Q: What are the starting sequences, and how does the design sit?

A: The target is a BTB domain-containing protein from Cellia: MCKGFHSLQRDGQMVDVTIAAGGKIFKAHKLVLSVCSPYFQKIFLEHPSQHPILFMTDVNSHHMAGLLDFMYSGQVNVKYEDLPNFLKVAEALQVKGLHGEVGSLPVRTRRR

The starting antibody Fv is: VH: EVQLQQSGAELVKPGASVKLSCTSSGFTISRYFIQWVKQRPEEGLEWIGRIHSGIGYIKYDPKFQGKATITVDTSSNTAYLQLNSLTSEDTALYYCTRGTRKKGILFAYWGQGTLVTVSA VL: DIQMTQSPASLSASVGETVTITCRASGNIDGYLSWFQQKQGKSPQLLVYSASNLADGVPSRFSGSGSGTQYSLKINSLQPEDFGTYYCQHYTILPFTFGGGTKLEIK

Predicted starting complex, target first:
Amino acid sequence: MCKGFHSLQRDGQMVDVTIAAGGKIFKAHKLVLSVCSPYFQKIFLEHPSQHPILFMTDVNSHHMAGLLDFMYSGQVNVKYEDLPNFLKVAEALQVKGLHGEVGSLPVRTRRR
Amino acid sequence: EVQLQQSGAELVKPGASVKLSCTSSGFTISRYFIQWVKQRPEEGLEWIGRIHSGIGYIKYDPKFQGKATITVDTSSNTAYLQLNSLTSEDTALYYCTRGTRKKGILFAYWGQGTLVTVSA
Amino acid sequence: DIQMTQSPASLSASVGETVTITCRASGNIDGYLSWFQQKQGKSPQLLVYSASNLADGVPSRFSGSGSGTQYSLKINSLQPEDFGTYYCQHYTILPFTFGGGTKLEIK
Repeated sequence: MCKGFHSLQRDGQMVDVTIAAGGKIFKAHKLVLSVCSPYFQKIFLEHPSQHPILFMTDVNSHHMAGLLDFMYSGQVNVKYEDLPNFLKVAEALQVKGLHGEVGSLPVRTRRR
Repeated sequence: EVQLQQSGAELVKPGASVKLSCTSSGFTISRYFIQWVKQRPEEGLEWIGRIHSGIGYIKYDPKFQGKATITVDTSSNTAYLQLNSLTSEDTALYYCTRGTRKKGILFAYWGQGTLVTVSA
Repeated sequence: DIQMTQSPASLSASVGETVTITCRASGNIDGYLSWFQQKQGKSPQLLVYSASNLADGVPSRFSGSGSGTQYSLKINSLQPEDFGTYYCQHYTILPFTFGGGTKLEIK
């Protein structure tokens, strides 16, 4: 993913979708989400809108932030104890490539 | 040296269950994803599912939901694949496999395979 | 689910020839693709990951390429030890799936 897209997302520039998750608001680019996730692609293609608002009541804000970081940068840090729940959300949202990255993620015991 | 040692061949009757083992050496099994792969001569390779016992993660291909159960016994460093309600379609060679920590390498170390034959 | 269509199903070639095996995905897999070699009676062995990266110990006569939905494995200057069955496999999203395989036989 081009590094410039992440800067635009962080600064809220050229964003065209809003995601409400876990009491927080995230702004993003439909094109990036669509390329990185067939789940989002289907939503945006089947229900076109200039700036849709997606309410993700079963996704906490920490997981949504981590998934956005991964989609834009290819990297995410996840605490060992949170990893199973993070992976469940990633699977539900069909985030591409995260399952390959999980095989290479540093997985540590809590004592580390 | 990383090794995955699988249990011996099984000859079983239709309707029965079988439990296959995959014993790890050279690494702690609870620190890695362990995956299972089915191979039939005419059908090639099929991913069954994977487990990471250290984080409590199990996922199956939907085709194997209810057919397969993947477990780990951390004290014996052994993963298991249980197959239920066996039919002739379950006659196959079954592999366990583990990746590395290198990005994109999910199927690096393979067991030798266990042949399951379902015969009336 | 993403289906992998591999071709050809079988291939005869002589030592010293160059062969190409192809794999097509039913959806964009963005280079999250591996190639495996399986010799008769042995476990599969990783050849290529991330579409084009050679696994450790794999000879440079093997090369992977492709993007999107179309991928290829090329074997230059075939050696006797290269005969066997080759599989592509995607790891883009769950479930992971394999191509149907290409059996490479000596002519």

All structures and outcomes here are model predictions, with no binding measured experimentally. Numbering is sequential along each chain. Antibody residues are marked HC (heavy) or LC (light), and unmarked residues are the target's. HC CDR2 lies against the helical stretch from Tyr80 to Glu91, while the LC loops and HC CDR3 cover Gln94 to Glu101.

Q: The first round is HC G54A with LC Y32F. HC Gly54 makes a backbone hydrogen bond to Tyr80, and LC Tyr32 rests on Lys96 and Gly97. What happens?

A: The prediction is about level, so the parent sequence stays. The alanine keeps the bond and adds contact with Tyr80. The phenylalanine meets the same partners, suggesting the hydroxyl matters little here.

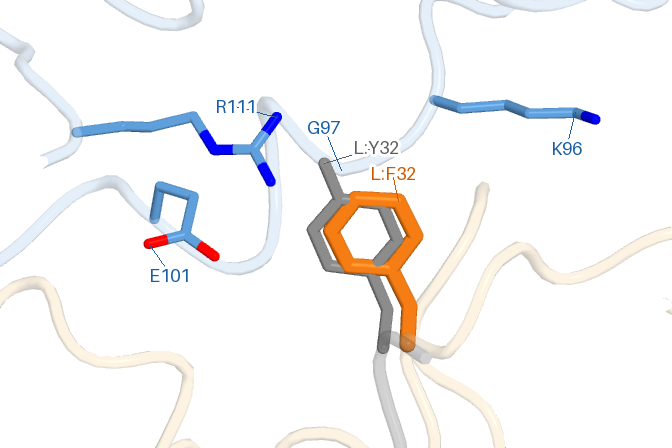
LC Y32F near Lys96 and Gly97, with old side chains gray, new ones orange and target residues blue. In every panel, a dashed line is a polar contact in that particular model; the text follows the consensus of the predictions, so the two can differ.

Q: Next is HC I55Y with LC I93G. HC Ile55 nestles against Tyr80, Leu83 and Pro84, and LC Ile93 against Gln94 and Lys96.

A: This comes out behind in the prediction. The tyrosine keeps its neighbors, but the glycine has no lasting contact, and HC Tyr57 and LC Leu94 lose their packing against Glu91. Removing a side chain probably loosens this edge.

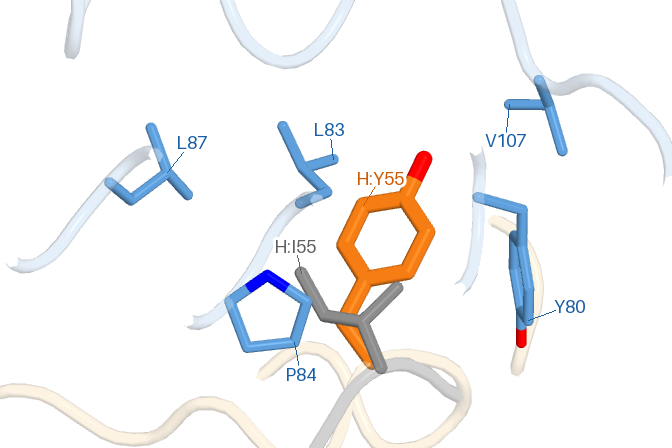
HC I55Y beside Tyr80, Leu83 and Pro84.

Q: What about HC R101G with LC L94T? HC Arg101 grazes Gly103 and Ser104, while LC Leu94 touches Glu91 and His99.

A: The computed outcome is essentially unchanged, and neither is kept. The threonine only brushes Glu91, but the pose shifts and HC Leu106 reaches His99 and Glu101, perhaps compensating.

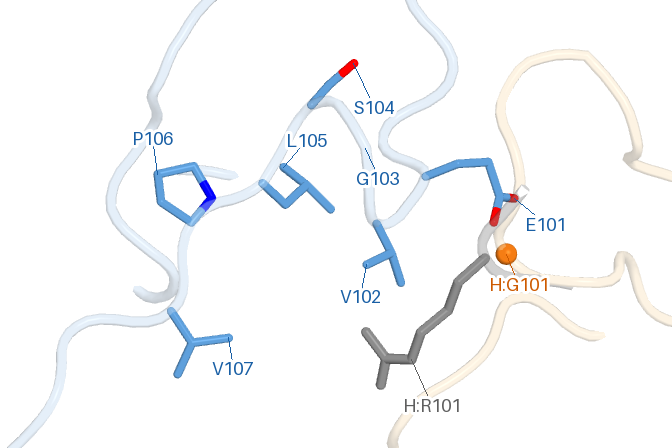
HC R101G near Glu101 through Ser104.

Q: Then HC Y57W with LC D30Y/I93M? HC Tyr57 touches Leu87 and hydrogen-bonds to Glu91, LC Asp30 forms a salt bridge with Lys96, and LC Ile93 meets Gln94 and Lys96.

A: The set is computed to be strongly unfavorable, and the antibody cannot be placed reliably. Removing both a hydroxyl and a charge partner is a plausible cause.

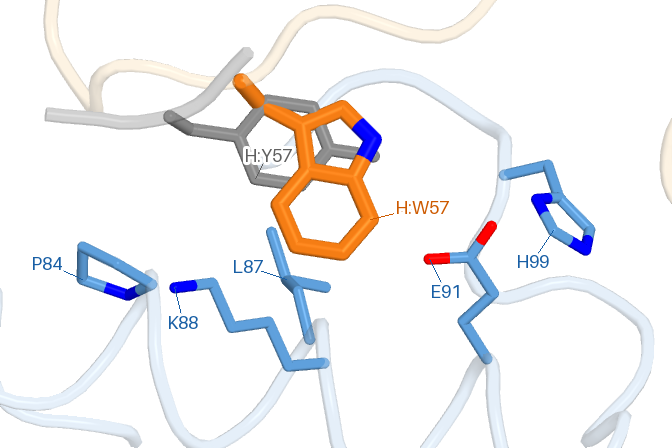
HC Y57W with Leu87, Lys88 and Glu91.

Q: And HC R31E/Y32F, where neither old residue has a lasting target contact?

A: It comes out ahead in the prediction and becomes the parent sequence. HC Phe32 settles against Glu101, which HC Glu31 just brushes. The new ring contact may help, though the replacements' effects cannot be separated.

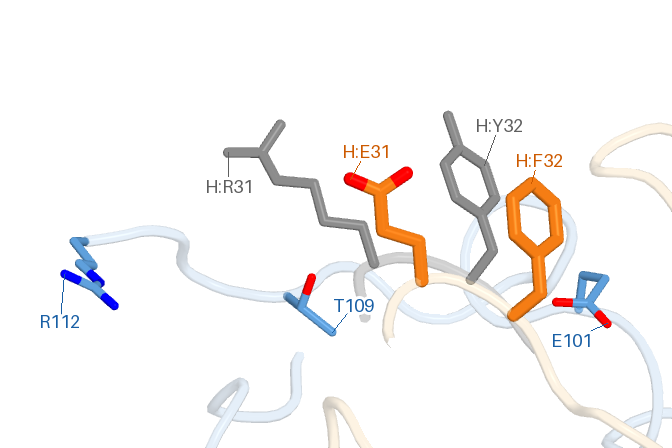
HC R31E/Y32F near Glu101, Thr109 and Arg112.

Q: Now HC F32Y with LC I93P. HC Phe32 touches Glu101, and LC Ile93 touches Gln94.

A: This falls far behind in the prediction, with no dependable placement. The starting design accommodated HC Tyr32, so suspicion falls on proline constraining the LC CDR3 backbone.

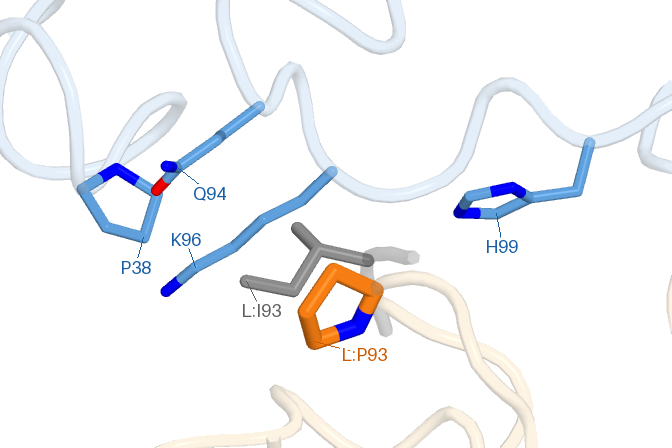
LC I93P beside Gln94 and Lys96.

Q: How does HC I55S/Y57F with LC Y91R fare? HC Ile55 covers Tyr80 and Leu83, HC Tyr57 covers Pro84, Leu87 and Lys88, and LC Tyr91 grazes His99.

A: It is computed to be very unfavorable, and the binding mode is uncertain. A small, polar serine probably suits the hydrophobic patch poorly, but the other replacements may contribute.

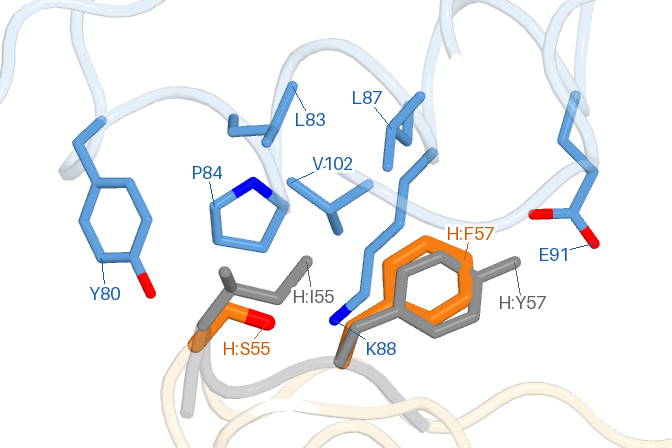
HC I55S/Y57F laid onto the parent sequence's pose, near Tyr80, Leu83 and Leu87.

Q: What of HC R101Y with LC L94I/F96M? HC Arg101 skims Glu101, Gly103 and Ser104. LC Leu94 touches Glu91, and both it and LC Phe96 touch His99.

A: The variant comes out well behind in the prediction. The tyrosine finds Pro106 and the isoleucine keeps its partners, but the methionine leaves His99 and HC Phe33 loses Val102. His99 may prefer an aromatic neighbor.

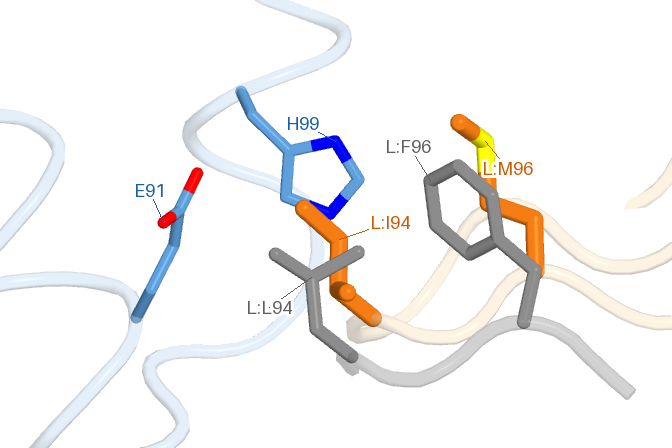
LC L94I/F96M with Glu91 and His99.

Q: Next, HC H52E/I55W with LC Y91L. HC His52 meets Val102, HC Ile55 meets Tyr80 and Leu83, and LC Tyr91 brushes His99.

A: These are computed to be markedly unfavorable. Yet those contacts survive, the tryptophan adds Pro84, and HC Arg50 gains a salt bridge to Glu91. The contacts do not explain the result.

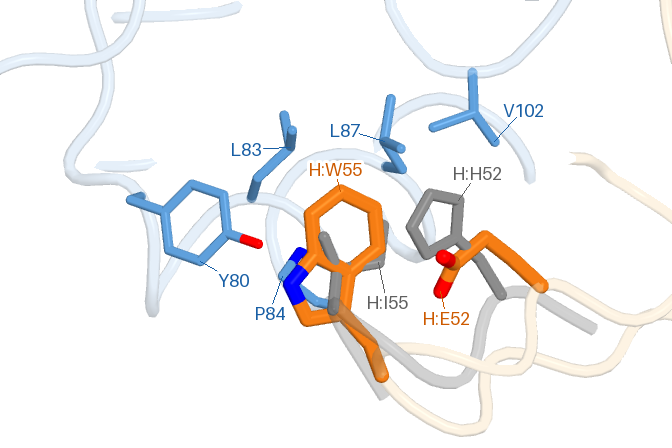
HC H52E/I55W near Tyr80, Leu83 and Val102.

Q: And HC Y57F/L106Y? HC Tyr57 lies along Pro84, Leu87 and Lys88, and HC Leu106 lies on Gly100.

A: The pair comes out behind in the prediction. The new tyrosine still covers Gly100, while the phenylalanine loses Pro84, possibly weakening the hold on the helix.

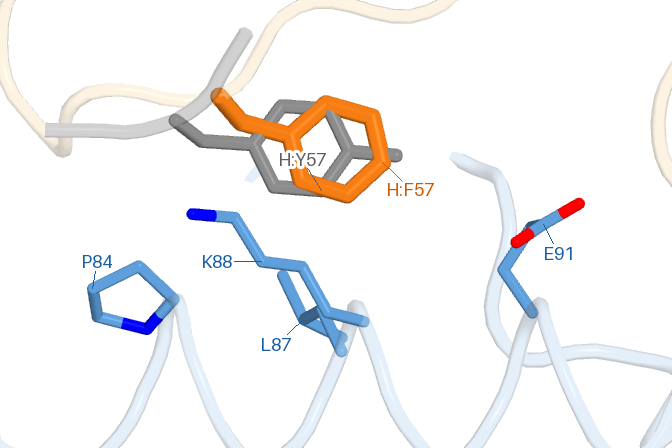
HC Y57F beside Pro84, Leu87 and Lys88.

Q: What follows from HC G104R with LC I93L? HC Gly104 has no steady partner, and LC Ile93 touches Gln94.

A: The round is computed to be favorable, and both enter the parent sequence. The arginine hydrogen-bonds to the Gly97 backbone and reaches Ser104 and Pro106. The leucine spans Pro38, Gln94 and Lys96. Both probably fill unused space.

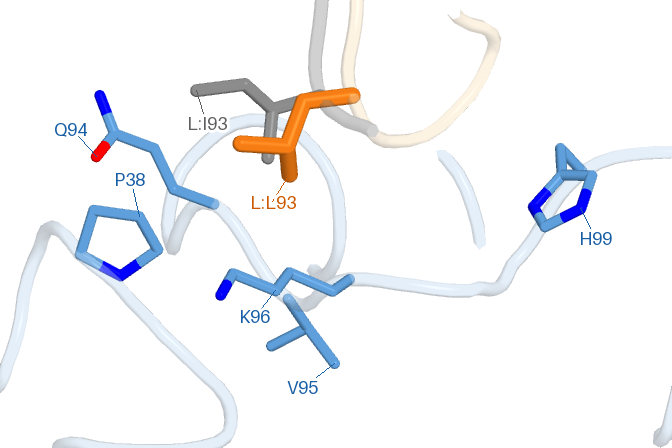
LC I93L with Pro38, Gln94 and Lys96.

Q: Now HC H52G/G56D with LC T92V. HC His52 touches Val102, and HC Gly56 grazes Pro84 and Lys88. LC Thr92 rests on Lys96 and shares a backbone hydrogen bond with Gly97.

A: This comes out ahead in the prediction, and all are carried forward. The valine preserves the threonine's contacts, and the aspartate makes no steady ones. The pose shifts, with HC Glu31 and HC Phe33 forming backbone-to-backbone bonds to Leu105 and Gly103, respectively. Removing the histidine may make room for that loop.

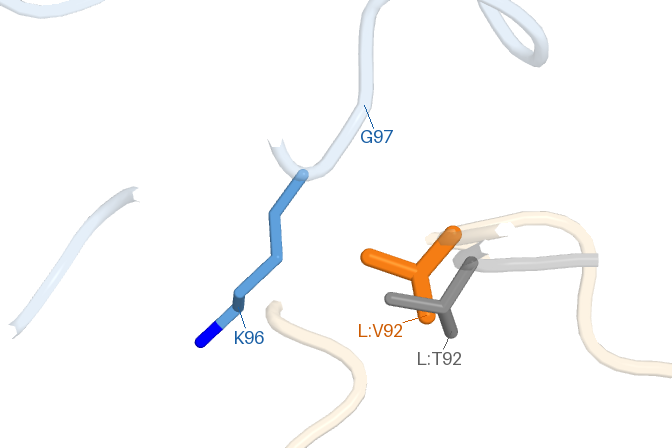
LC T92V beside Lys96 and Gly97.

Q: Then HC E31Y/Y57F with LC L94T? HC Glu31 bonds to the Leu105 backbone, HC Tyr57 touches Leu87, and LC Leu94 touches Glu91 and His99.

A: It is computed to be unfavorable. The new HC rings add contacts, including Val107 and His99, but the threonine loses Glu91 and HC Arg104 loses a backbone bond to Glu101. Those losses may outweigh the gains.

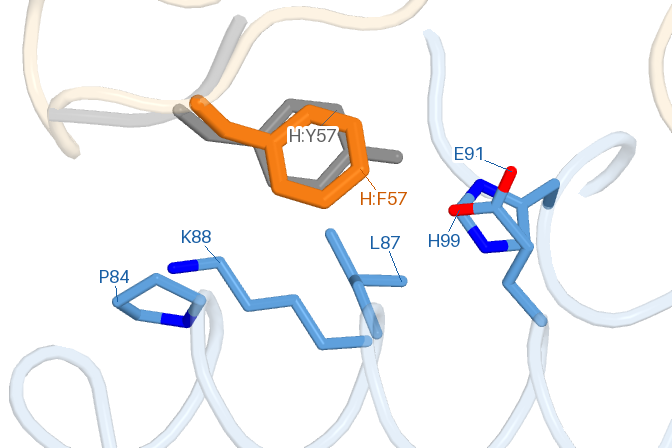
HC Y57F near Leu87, Lys88 and His99.

Q: What about HC S30A/I105V with LC L94F? HC Ser30 skims Leu105, HC Ile105 skims Gly103, and LC Leu94 meets Glu91 and His99.

A: The prediction puts this ahead, making it the parent sequence. Both HC positions remain peripheral. The phenylalanine sits against His99, and HC Tyr57 gains hydrogen bonds to Glu91 and His99. The new ring may help organize that network.

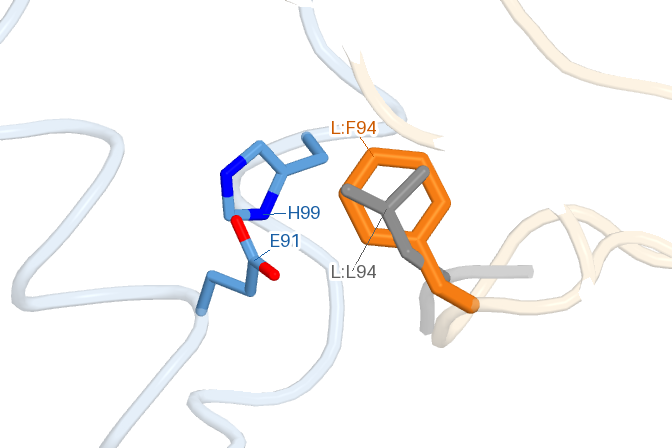
LC L94F with Glu91 and His99.

Q: And LC V92L/F94I? LC Val92 touches Lys96 and bonds to the Gly97 backbone, while LC Phe94 touches His99.

A: The pair is computed to be strongly unfavorable. Those contacts persist, but HC Tyr57 loses its bond to Glu91, and LC Asn28 and LC Asp30 lose their polar links to Lys96. The altered shapes probably displace neighboring residues.

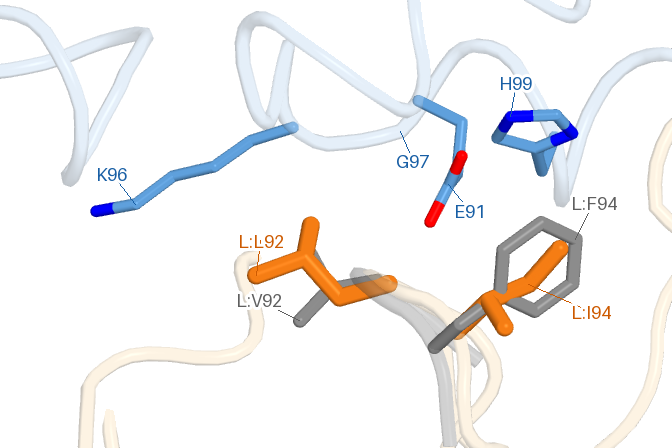
LC V92L/F94I near Lys96, Gly97 and His99.

Q: How about HC G54E/R104F? HC Gly54 bonds to Tyr80 through the backbone, and HC Arg104 holds Glu101 by a salt bridge and a backbone bond.

A: It comes out far behind in the prediction. The glutamate gains a salt bridge to Arg108, the phenylalanine lies on Gly100 and Glu101, and HC Lys103 takes over pairing with Glu101. However, HC Phe33 loses its Gly103 bond and HC Leu106 loses Val102, suggesting a poorer fit along that loop.

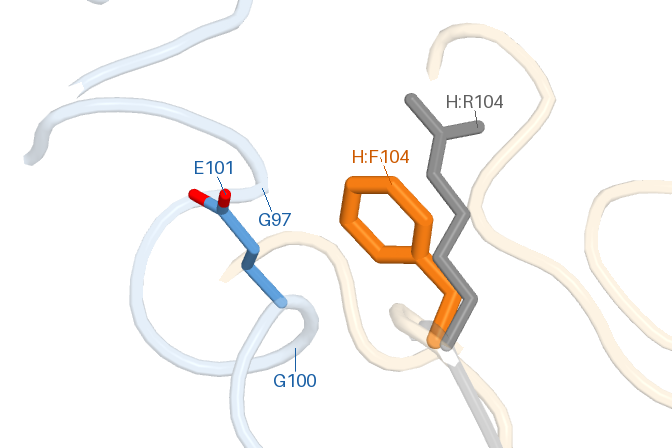
HC R104F beside Gly100 and Glu101.

Q: Which design is best overall?

A: It carries HC S30A/R31E/Y32F/H52G/G56D/G104R/I105V and LC T92V/I93L/L94F, and comes out far ahead of the start in the prediction, with a confidently modelled interface: VH: EVQLQQSGAELVKPGASVKLSCTSSGFTIAEFFIQWVKQRPEEGLEWIGRIGSGIDYIKYDPKFQGKATITVDTSSNTAYLQLNSLTSEDTALYYCTRGTRKKRVLFAYWGQGTLVTVSA VL: DIQMTQSPASLSASVGETVTITCRASGNIDGYLSWFQQKQGKSPQLLVYSASNLADGVPSRFSGSGSGTQYSLKINSLQPEDFGTYYCQHYVLFPFTFGGGTKLEIK

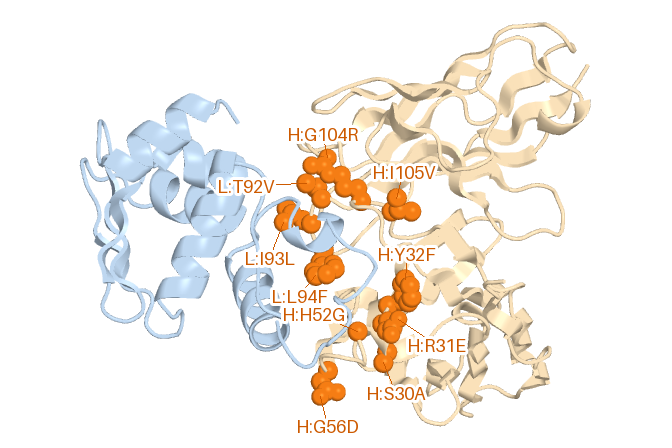
The final complex, with the target pale blue, the binder pale orange and changed side chains as orange spheres.

Q: What does this target want from a binder?

A: The predictions favor a compact hydrophobic side chain at HC 55, against Tyr80, Leu83 and Pro84, and a tyrosine at HC 57, whose hydroxyl reaches Glu91 and His99. They favor complementary charges: HC Lys59 for Glu91, HC Arg104 for Glu101 and LC Asp30 for Lys96. HC 31 to 33 follow the Gly103 to Leu105 loop, largely through backbone bonds, with glycine at HC 52 perhaps leaving room. LC Val92, LC Leu93 and LC Phe94 supply hydrophobic cover from Gln94 to His99.

They argue against replacing HC Ile55 or HC Tyr57, removing those charges, and putting glycine or proline at LC 93 or isoleucine at LC 94. Every round combines replacements, so these preferences for individual positions remain inferences.